# Mutations in a minibinder against a Coriobacteriia zinc ribbon domain-containing protein

The starting design was a 94-residue minibinder that laid its β-strands against a loop and the adjoining helix of its target, a zinc ribbon domain-containing protein from Coriobacteriia.

Target sequence: MAEVEAFSVSRTLGLDEKVMIDEGRGSFVVVSGGRNWKSTNPDVIPLSQVTGAQVDFDESRSEETYLDDEGNRRSYVPPRYSYSYSSRVEVNVNNPWFDSFSIDVASGSTSMPHSLESEQARSAAQEICSALTTERERIHEEAEASRAPKTAMTCPHCGATTIPDASGCCEYCGGAMGA

Starting binder sequence: QYSFPEGDKVTVTAYIYKPGVYDYFDIDEEKYEDLLAFLNGEKTEFTFEYDGKTYIIDSDDPNVKIKALKLKNLIAAEIELEDGTVVNFTIEKN

Computed backbone of the complex, before any changes:
């Protein structure tokens, strides 16, 4: 409820829509920008809830035509084209309120494919996707590291079958078990 | 500065656009350092070949428009020549 007020932006990504990350708390918001974004009360989403993120970049071509004096649609010689692009990140989450959403990073029209504008939009989406999945992977790795191996093994010193403690030692004799 | 750390592998791709032409072409890997020097302002000319023709890009020519950006894994440049030809170079870190 007061999560928005406690949110401390440590990283901002995106173009039209922005992803602001609080790396200390492990959460993020998606906003349209502006310094008053907190007043819009966006959902604060824990990074641990992200189950997937994927770039959805699309670029299309449309041939331009004109109407001649008789109202007939004609092609230019040589042909003229216009291009449009859309750069989004599709995010899957696991929480009780929703299971997915889209981030509209940027879209527009260009005079050629692979324009600087469209490449920037594609790269911005990739950076968001990477940030959301890398932070989720880091949290997962920290959780796994803190759980220590759960596989029992035979202590070479006393013969007990037990799980090594955090120092890799046998709980019965204190000898190193190598795990 | 337009650069990636030494030792990083990159892919350089070029596109050329003008009326009736949209084409993808490769440039030689040796041109990569030359392109970076040009984008960084260390030289004022960059040359390349396309379809048997040599193109000269002169950064001091007021009729040539150059835009570039550097992102984490991408360096991109868009160059509009005096005749309206547009050439886009992309350098992606592998």

Binder residues Y15, Y17, Y22, V86 and N88 gathered around M112, P113 and H114 in the target loop. Along the helix, binder L69 and E78 met target L116, binder L71 met target Q120, and binder L74 met target E119. Binder E92 formed a salt bridge with target R122.

All structures and effects on binding reported here came from computation, not experiment. Each mutant was compared with its parent, the best design up to that point, and every mutation was in the binder.

## E78->R

Binder E78, on strand 6, rested against target L116. Under E78->R, predicted binding was worse, and the parent was kept. The mutant could not be placed reliably on the target, so its contacts offered no explanation. A long, positively charged side chain may have been a poor neighbour for the leucine.

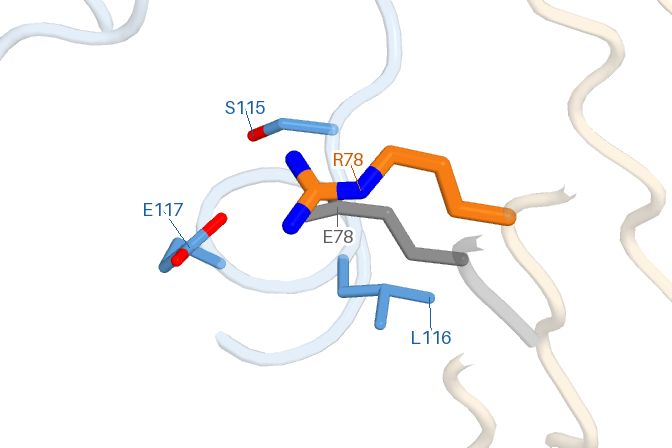
E78->R is shown with the old side chain in gray, the new one in orange, and target S115, L116 and E117 in blue. Throughout, dashed lines are the polar contacts of just the one model drawn; the text counts only contacts that most of the models share.

## Y24->E

Binder Y24, on strand 2, had no consistent contact with the target. Its replacement by glutamate enhanced predicted binding, and the mutant became the parent. E24 made no consistent contact either. The only new feature, binder E78 lying near the like-charged target E117, did not explain the gain. An indirect effect of the added negative charge was possible.

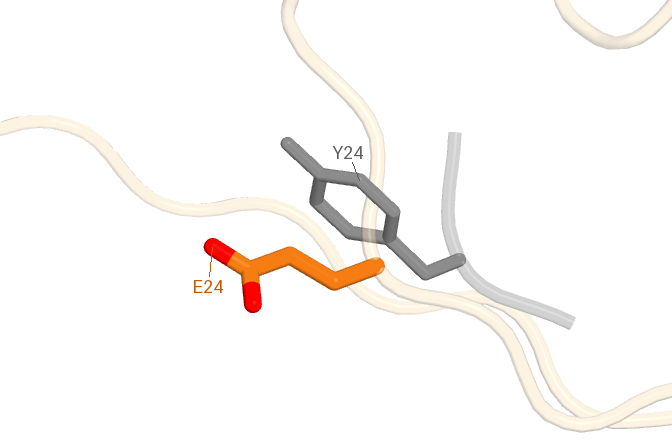
Y24->E is shown with no target residue near enough to be drawn.

## L74->Y

Binder L74, on strand 6, lay against E119 and S123 of the target helix. Relative to the parent, L74->Y was predicted to give a poorer binder and was dropped. No dependable binding arrangement emerged. The larger, rigid ring may not have fitted where leucine met the helix.

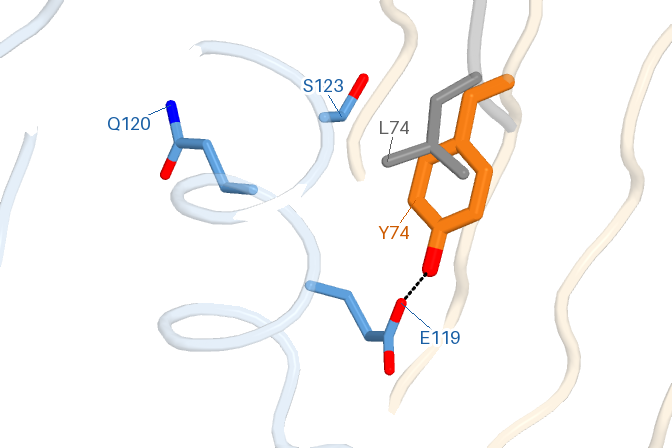
L74->Y is shown beside target E119, Q120 and S123.

## N88->T

Binder N88, on strand 7, formed a hydrogen bond to the backbone of target H114. Under N88->T, modelled binding was essentially unaffected, and the parent was retained. The shorter threonine only grazed target M112 and H114, which suggested that the hydrogen bond contributed little on balance.

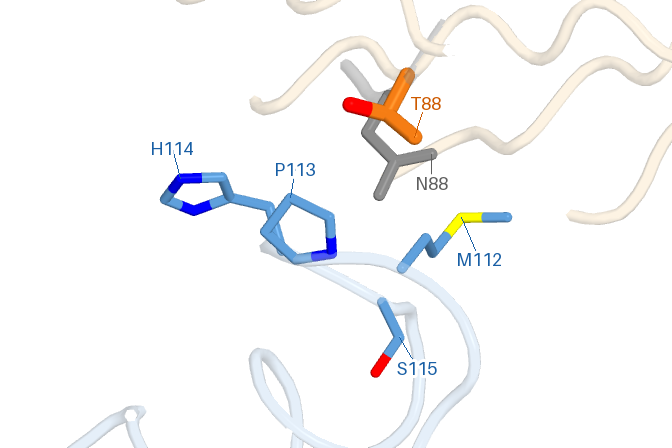
N88->T is shown with target M112, P113, H114 and S115.

## Y15->T

Binder Y15, on strand 1, packed against target H114. Mutation to threonine diminished predicted binding and was not kept. T15 scarcely reached the histidine, and binder L74 lost its contact with target S123. A small side chain probably could not replace the broad surface that tyrosine offered to the histidine ring.

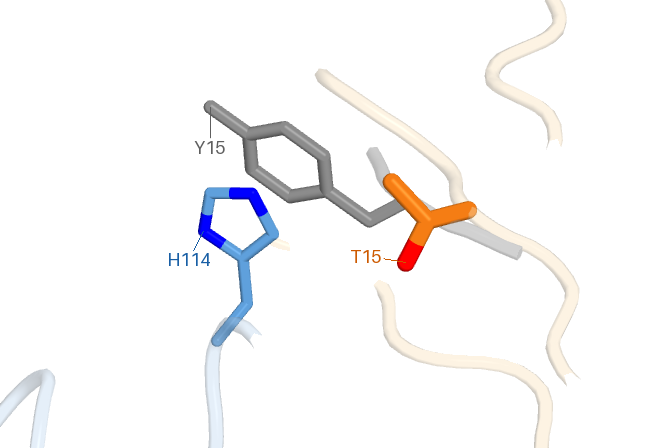
Y15->T is shown next to target H114.

## Y15->L

The same tyrosine facing target H114 was changed to leucine. Against the parent, Y15->L was predicted to leave a weaker binder, so Y15 stayed. Leucine still packed against the histidine. Taken with the threonine result, this implied that contact alone was insufficient and that a flat aromatic ring suited this partner better.

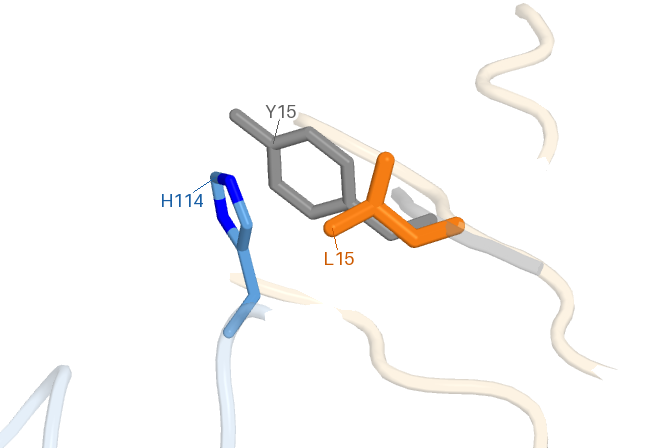
Y15->L is shown next to target H114.

## V21->D

Binder V21, on strand 2, made no lasting contact with the target. Under V21->D, computed binding was better, and the mutation was carried forward with Y24->E. D21 also lacked a steady partner, so contacts did not account for the improvement. Both retained mutations put an acid on strand 2, consistent with an effect on overall charge or on the binder's own surface.

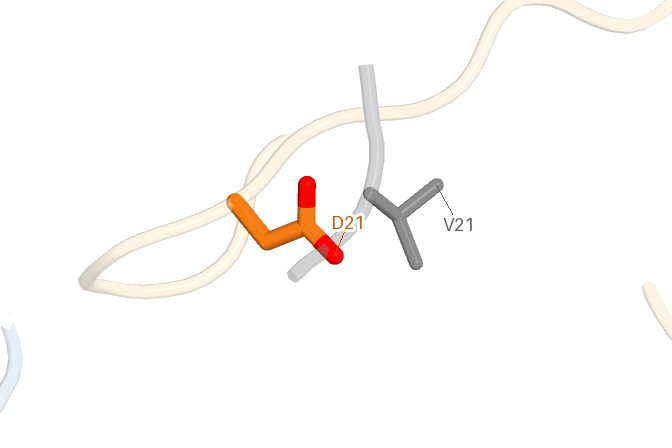
V21->D is shown with no target residue within drawing range.

## N88->M

Binder N88, still hydrogen-bonded to the backbone of target H114, was replaced by methionine. Predicted binding was about the same, and the mutation was not adopted. M88 gave up the bond and instead lay against target L116 and E119. The new packing may have offset the loss, or the position may simply have mattered little.

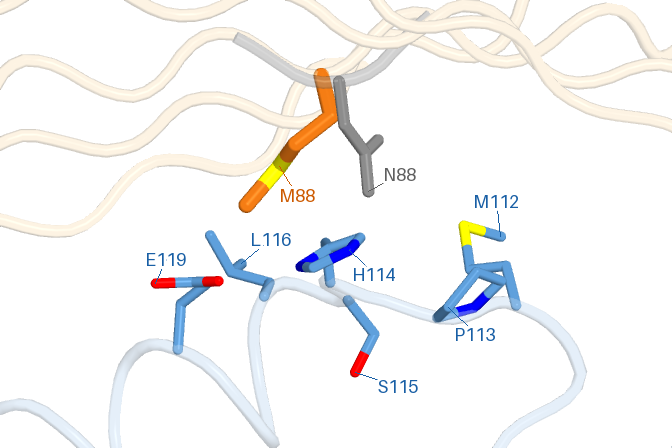
N88->M is shown with target M112 through L116 and E119.

## E78->Y

In the parent, binder E78 touched target L116 and sat near the negative charge of target E117. E78->Y was predicted to leave binding practically unchanged, and the parent stood. Y78 covered target M112 as well as L116, and the pairing of like charges disappeared. Removing the charge while adding bulk apparently brought no net benefit.

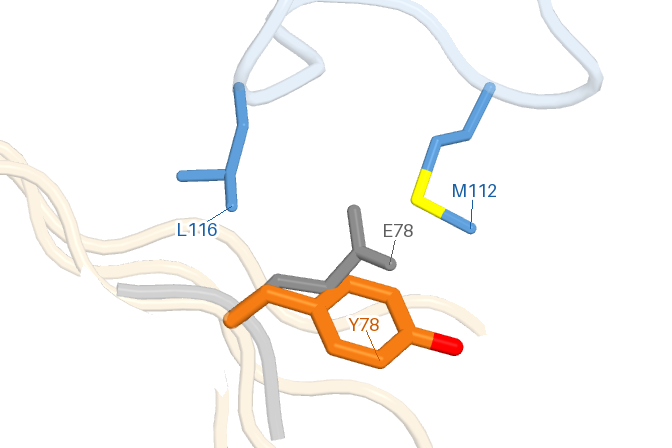
E78->Y is shown with target M112 and L116.

## K67->I

Binder K67, on strand 5, only brushed target L116. Under K67->I, expected binding was much as before, so lysine was retained. Isoleucine did pack against the target leucine, a chemically reasonable match, but the extra nonpolar contact seemed to add little.

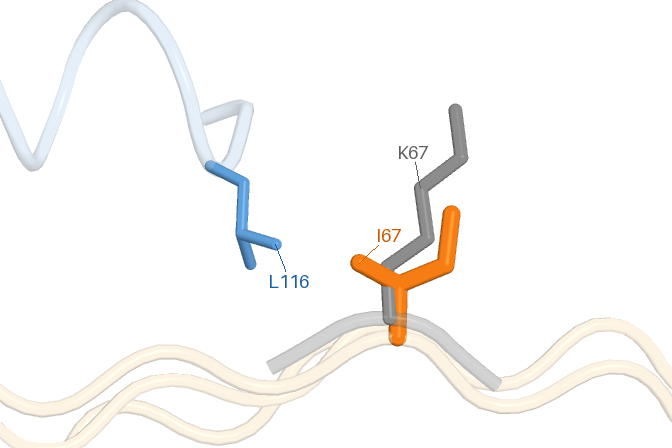
K67->I is shown beside target L116.

## Y17->Q

Binder Y17, on strand 1, rested on target M112. Substituting glutamine diminished modelled binding, and the mutant was set aside. Q17 made only glancing contact with target S111 and M112. Binder Y22 gained contact with target Y83, while binder L71 left target Q120 and binder K72 moved away from target R11 and E127. These distant changes suggested that a shift of the binder along the interface, beyond any local loss of packing, contributed to the result.

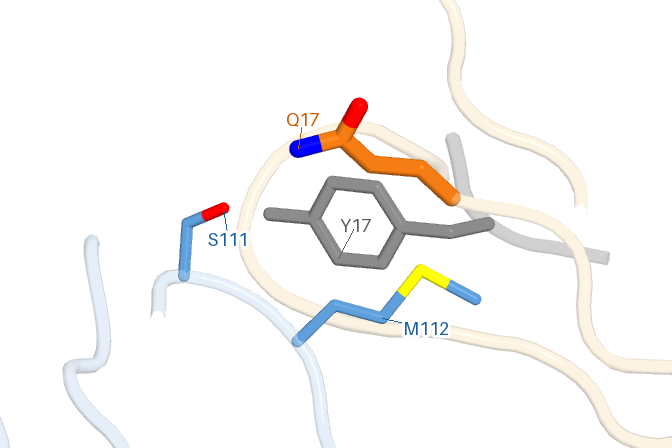
Y17->Q is shown with target S111 and M112.

## L69->V and E78->V

Binder L69, on strand 5, contacted target L116 and Q120, while binder E78 touched target L116 near target E117. Changing both to valine was predicted to give a poorer binder than the parent, and neither mutation was kept. V69 held on to target Q120 but lost L116, V78 met target M112 and L116, and binder N88 gained a hydrogen bond to the backbone of target P113. Shortening L69 was a plausible cause, although the two mutations were not tested separately.

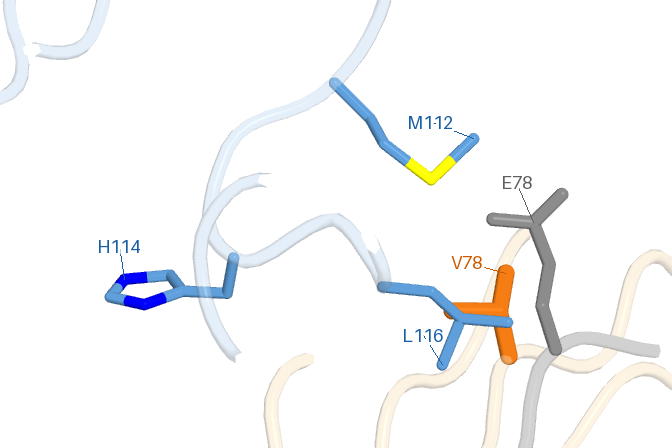
E78->V is shown with target M112, H114 and L116.

## K72->W

Binder K72, in a loop, lay against target E127 and close to the similarly positive target R11. Under K72->W, predicted binding was better, and this mutant became the parent.

W72 spread across Q126, E127 and S130 of the target helix. Next to it, binder L71 gained contact with target S123, and binder N73 formed hydrogen bonds to target S123 and Q126. Binder L69 lost target L116, and binder L74 and E92 drew away from target E119. The broad indole ring probably helped by covering more of the helix, with relief of charge repulsion as a possible further benefit.

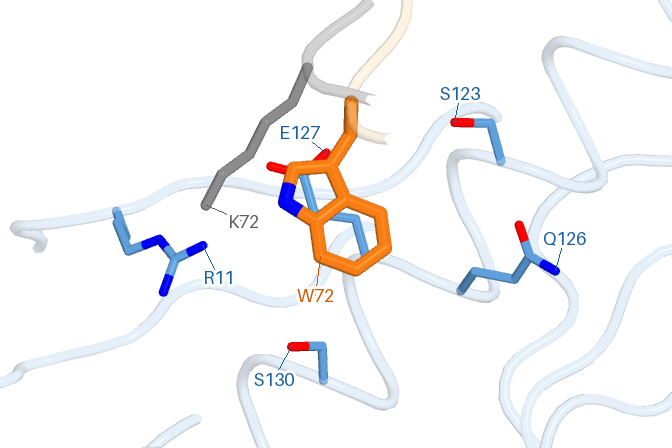
K72->W is shown with target R11, S123, Q126, E127 and S130.

## A77->V and E78->Q

On strand 6, binder A77 made marginal contact with target L116, and binder E78 packed against it. The paired mutations A77->V and E78->Q enhanced computed binding, and both were carried forward. V77 remained marginal, Q78 kept the contact, and binder L69 returned to target L116. Valine generally favors β-strands, and glutamine preserves the shape of glutamate without placing a charge beside a nonpolar residue. Either could have helped, and neither was isolated.

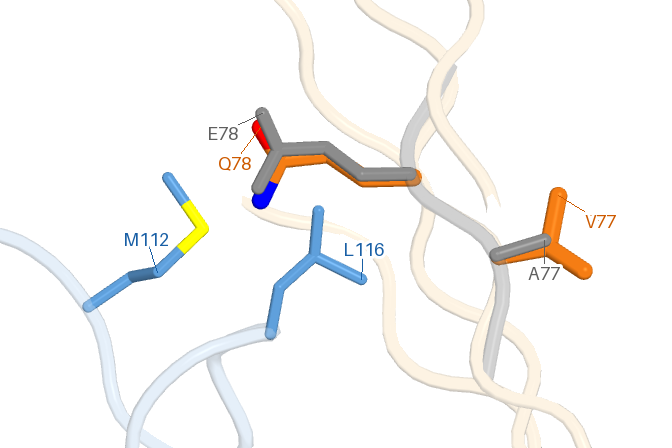
A77->V and E78->Q are shown with target M112 and L116.

## N88->Q

Binder N88 retained its hydrogen bond to the backbone of target H114 in the new parent. N88->Q was predicted to leave an essentially unchanged binder and was not adopted. The longer amide preserved that bond. Binder W72 gained hydrogen bonding to target S123, including its backbone, whereas binder L71 lost that serine and binder T90 lost a hydrogen bond to target E119. Like threonine and methionine, glutamine pointed to a tolerant position.

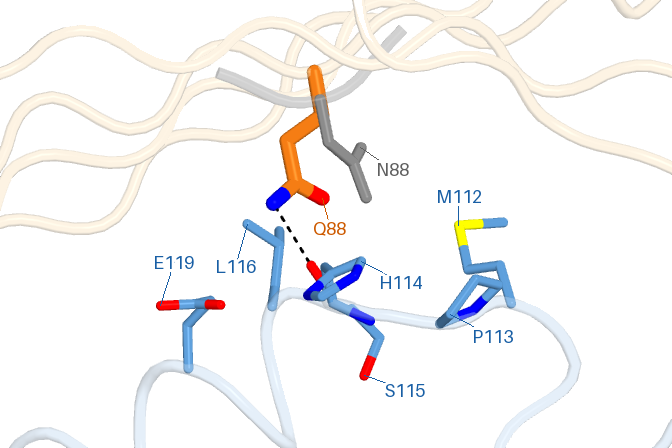
N88->Q is shown with target M112 through L116 and E119.

## Y17->S

Binder Y17 now packed against target M112 and P113 and formed a hydrogen bond to the backbone of the proline. Under Y17->S, modelled binding was about the same, and tyrosine was kept. S17 hardly reached target M112, but binder Y22 and N88 both packed against it, and binder D21 formed a hydrogen bond to target Y83. These neighbours may have compensated. The ring was therefore apparently dispensable here, although the earlier glutamine mutant, made from a different parent, had fared worse.

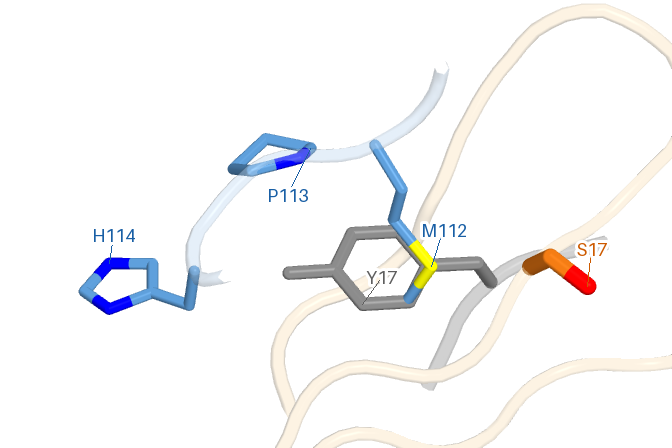
Y17->S is shown with target M112, P113 and H114.

## K67->L and L71->F

Binder K67 by now packed against target L116, and binder L71, in a loop, lay against target Q120 and S123. Together, K67->L and L71->F greatly diminished predicted binding and were discarded. The mutant had no trustworthy placement on the target. Because isoleucine had been tolerated at position 67, crowding by the phenylalanine was the more likely explanation, but the pair did not establish this.

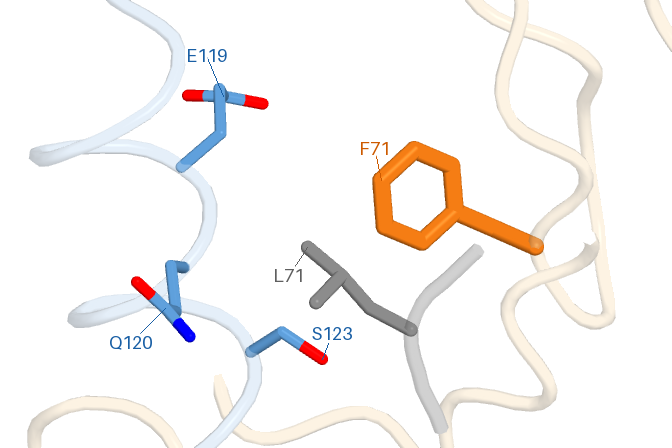
L71->F is shown with target E119, Q120 and S123, with the mutant superimposed on the parent's pose.

## W72->N

Binder W72 covered target Q126, E127 and S130. Against the parent, W72->N was predicted to leave a poorer binder, and tryptophan was retained. N72 kept only target E127, to which it also formed a hydrogen bond. Binder L69 gained target Q120, but binder L71 lost target S123, and binder N73 lost its bonds to target S123 and Q126. Since asparagine is also uncharged, the advantage of tryptophan probably depended on its size as well as any removal of charge.

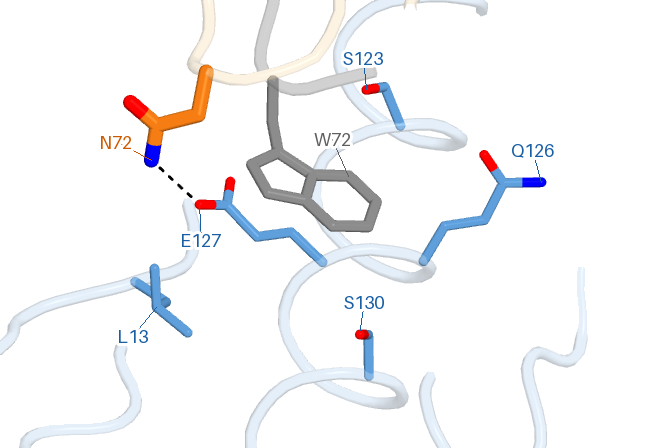
W72->N is shown with target L13, S123, Q126, E127 and S130.

## The design with V21->D, Y24->E, K72->W, A77->V and E78->Q

The best design carried these five mutations. It was predicted to bind far better than the starting design, and its interface was modelled with confidence.

Final binder sequence: QYSFPEGDKVTVTAYIYKPGDYDEFDIDEEKYEDLLAFLNGEKTEFTFEYDGKTYIIDSDDPNVKIKALKLWNLIAVQIELEDGTVVNFTIEKN

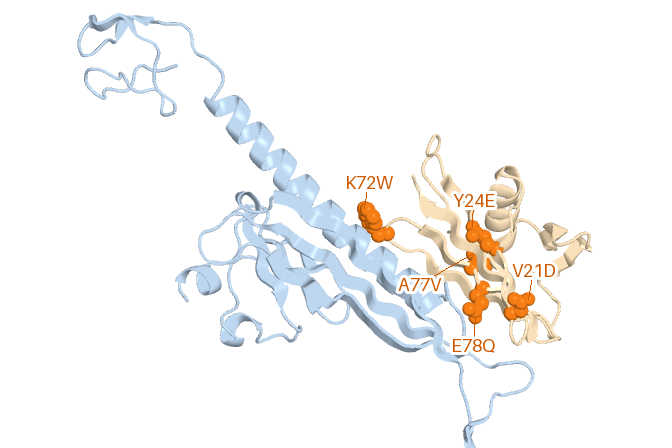
The whole final complex is shown with the target in pale blue, the binder in pale orange, and side chains that differ from the start as orange spheres.

The predictions favored a binder that engaged both the target loop and the helix, with an aromatic residue at each: tyrosine at binder position 15 against target H114, and tryptophan at 72 across target Q126, E127 and S130. Between them, they favored keeping leucines at binder positions 69, 71 and 74 against target L116, Q120 and S123, although 69 and 71 were changed only in double mutants. Glutamine at 78, paired with valine at 77, suited the region around target L116. Binder N73, T90 and E92 supplied polar contacts to the helix but were never varied. Acids at binder positions 21 and 24 were favored without steady contacts.

Binder position 88 accepted several side chains, 67 accepted isoleucine, and 17 gave mixed results. The predictions argued against smaller, nonaromatic residues at 15 and 72, arginine at 78, tyrosine at 74 and, less certainly, a shorter side chain at 69 or a bulkier one at 71.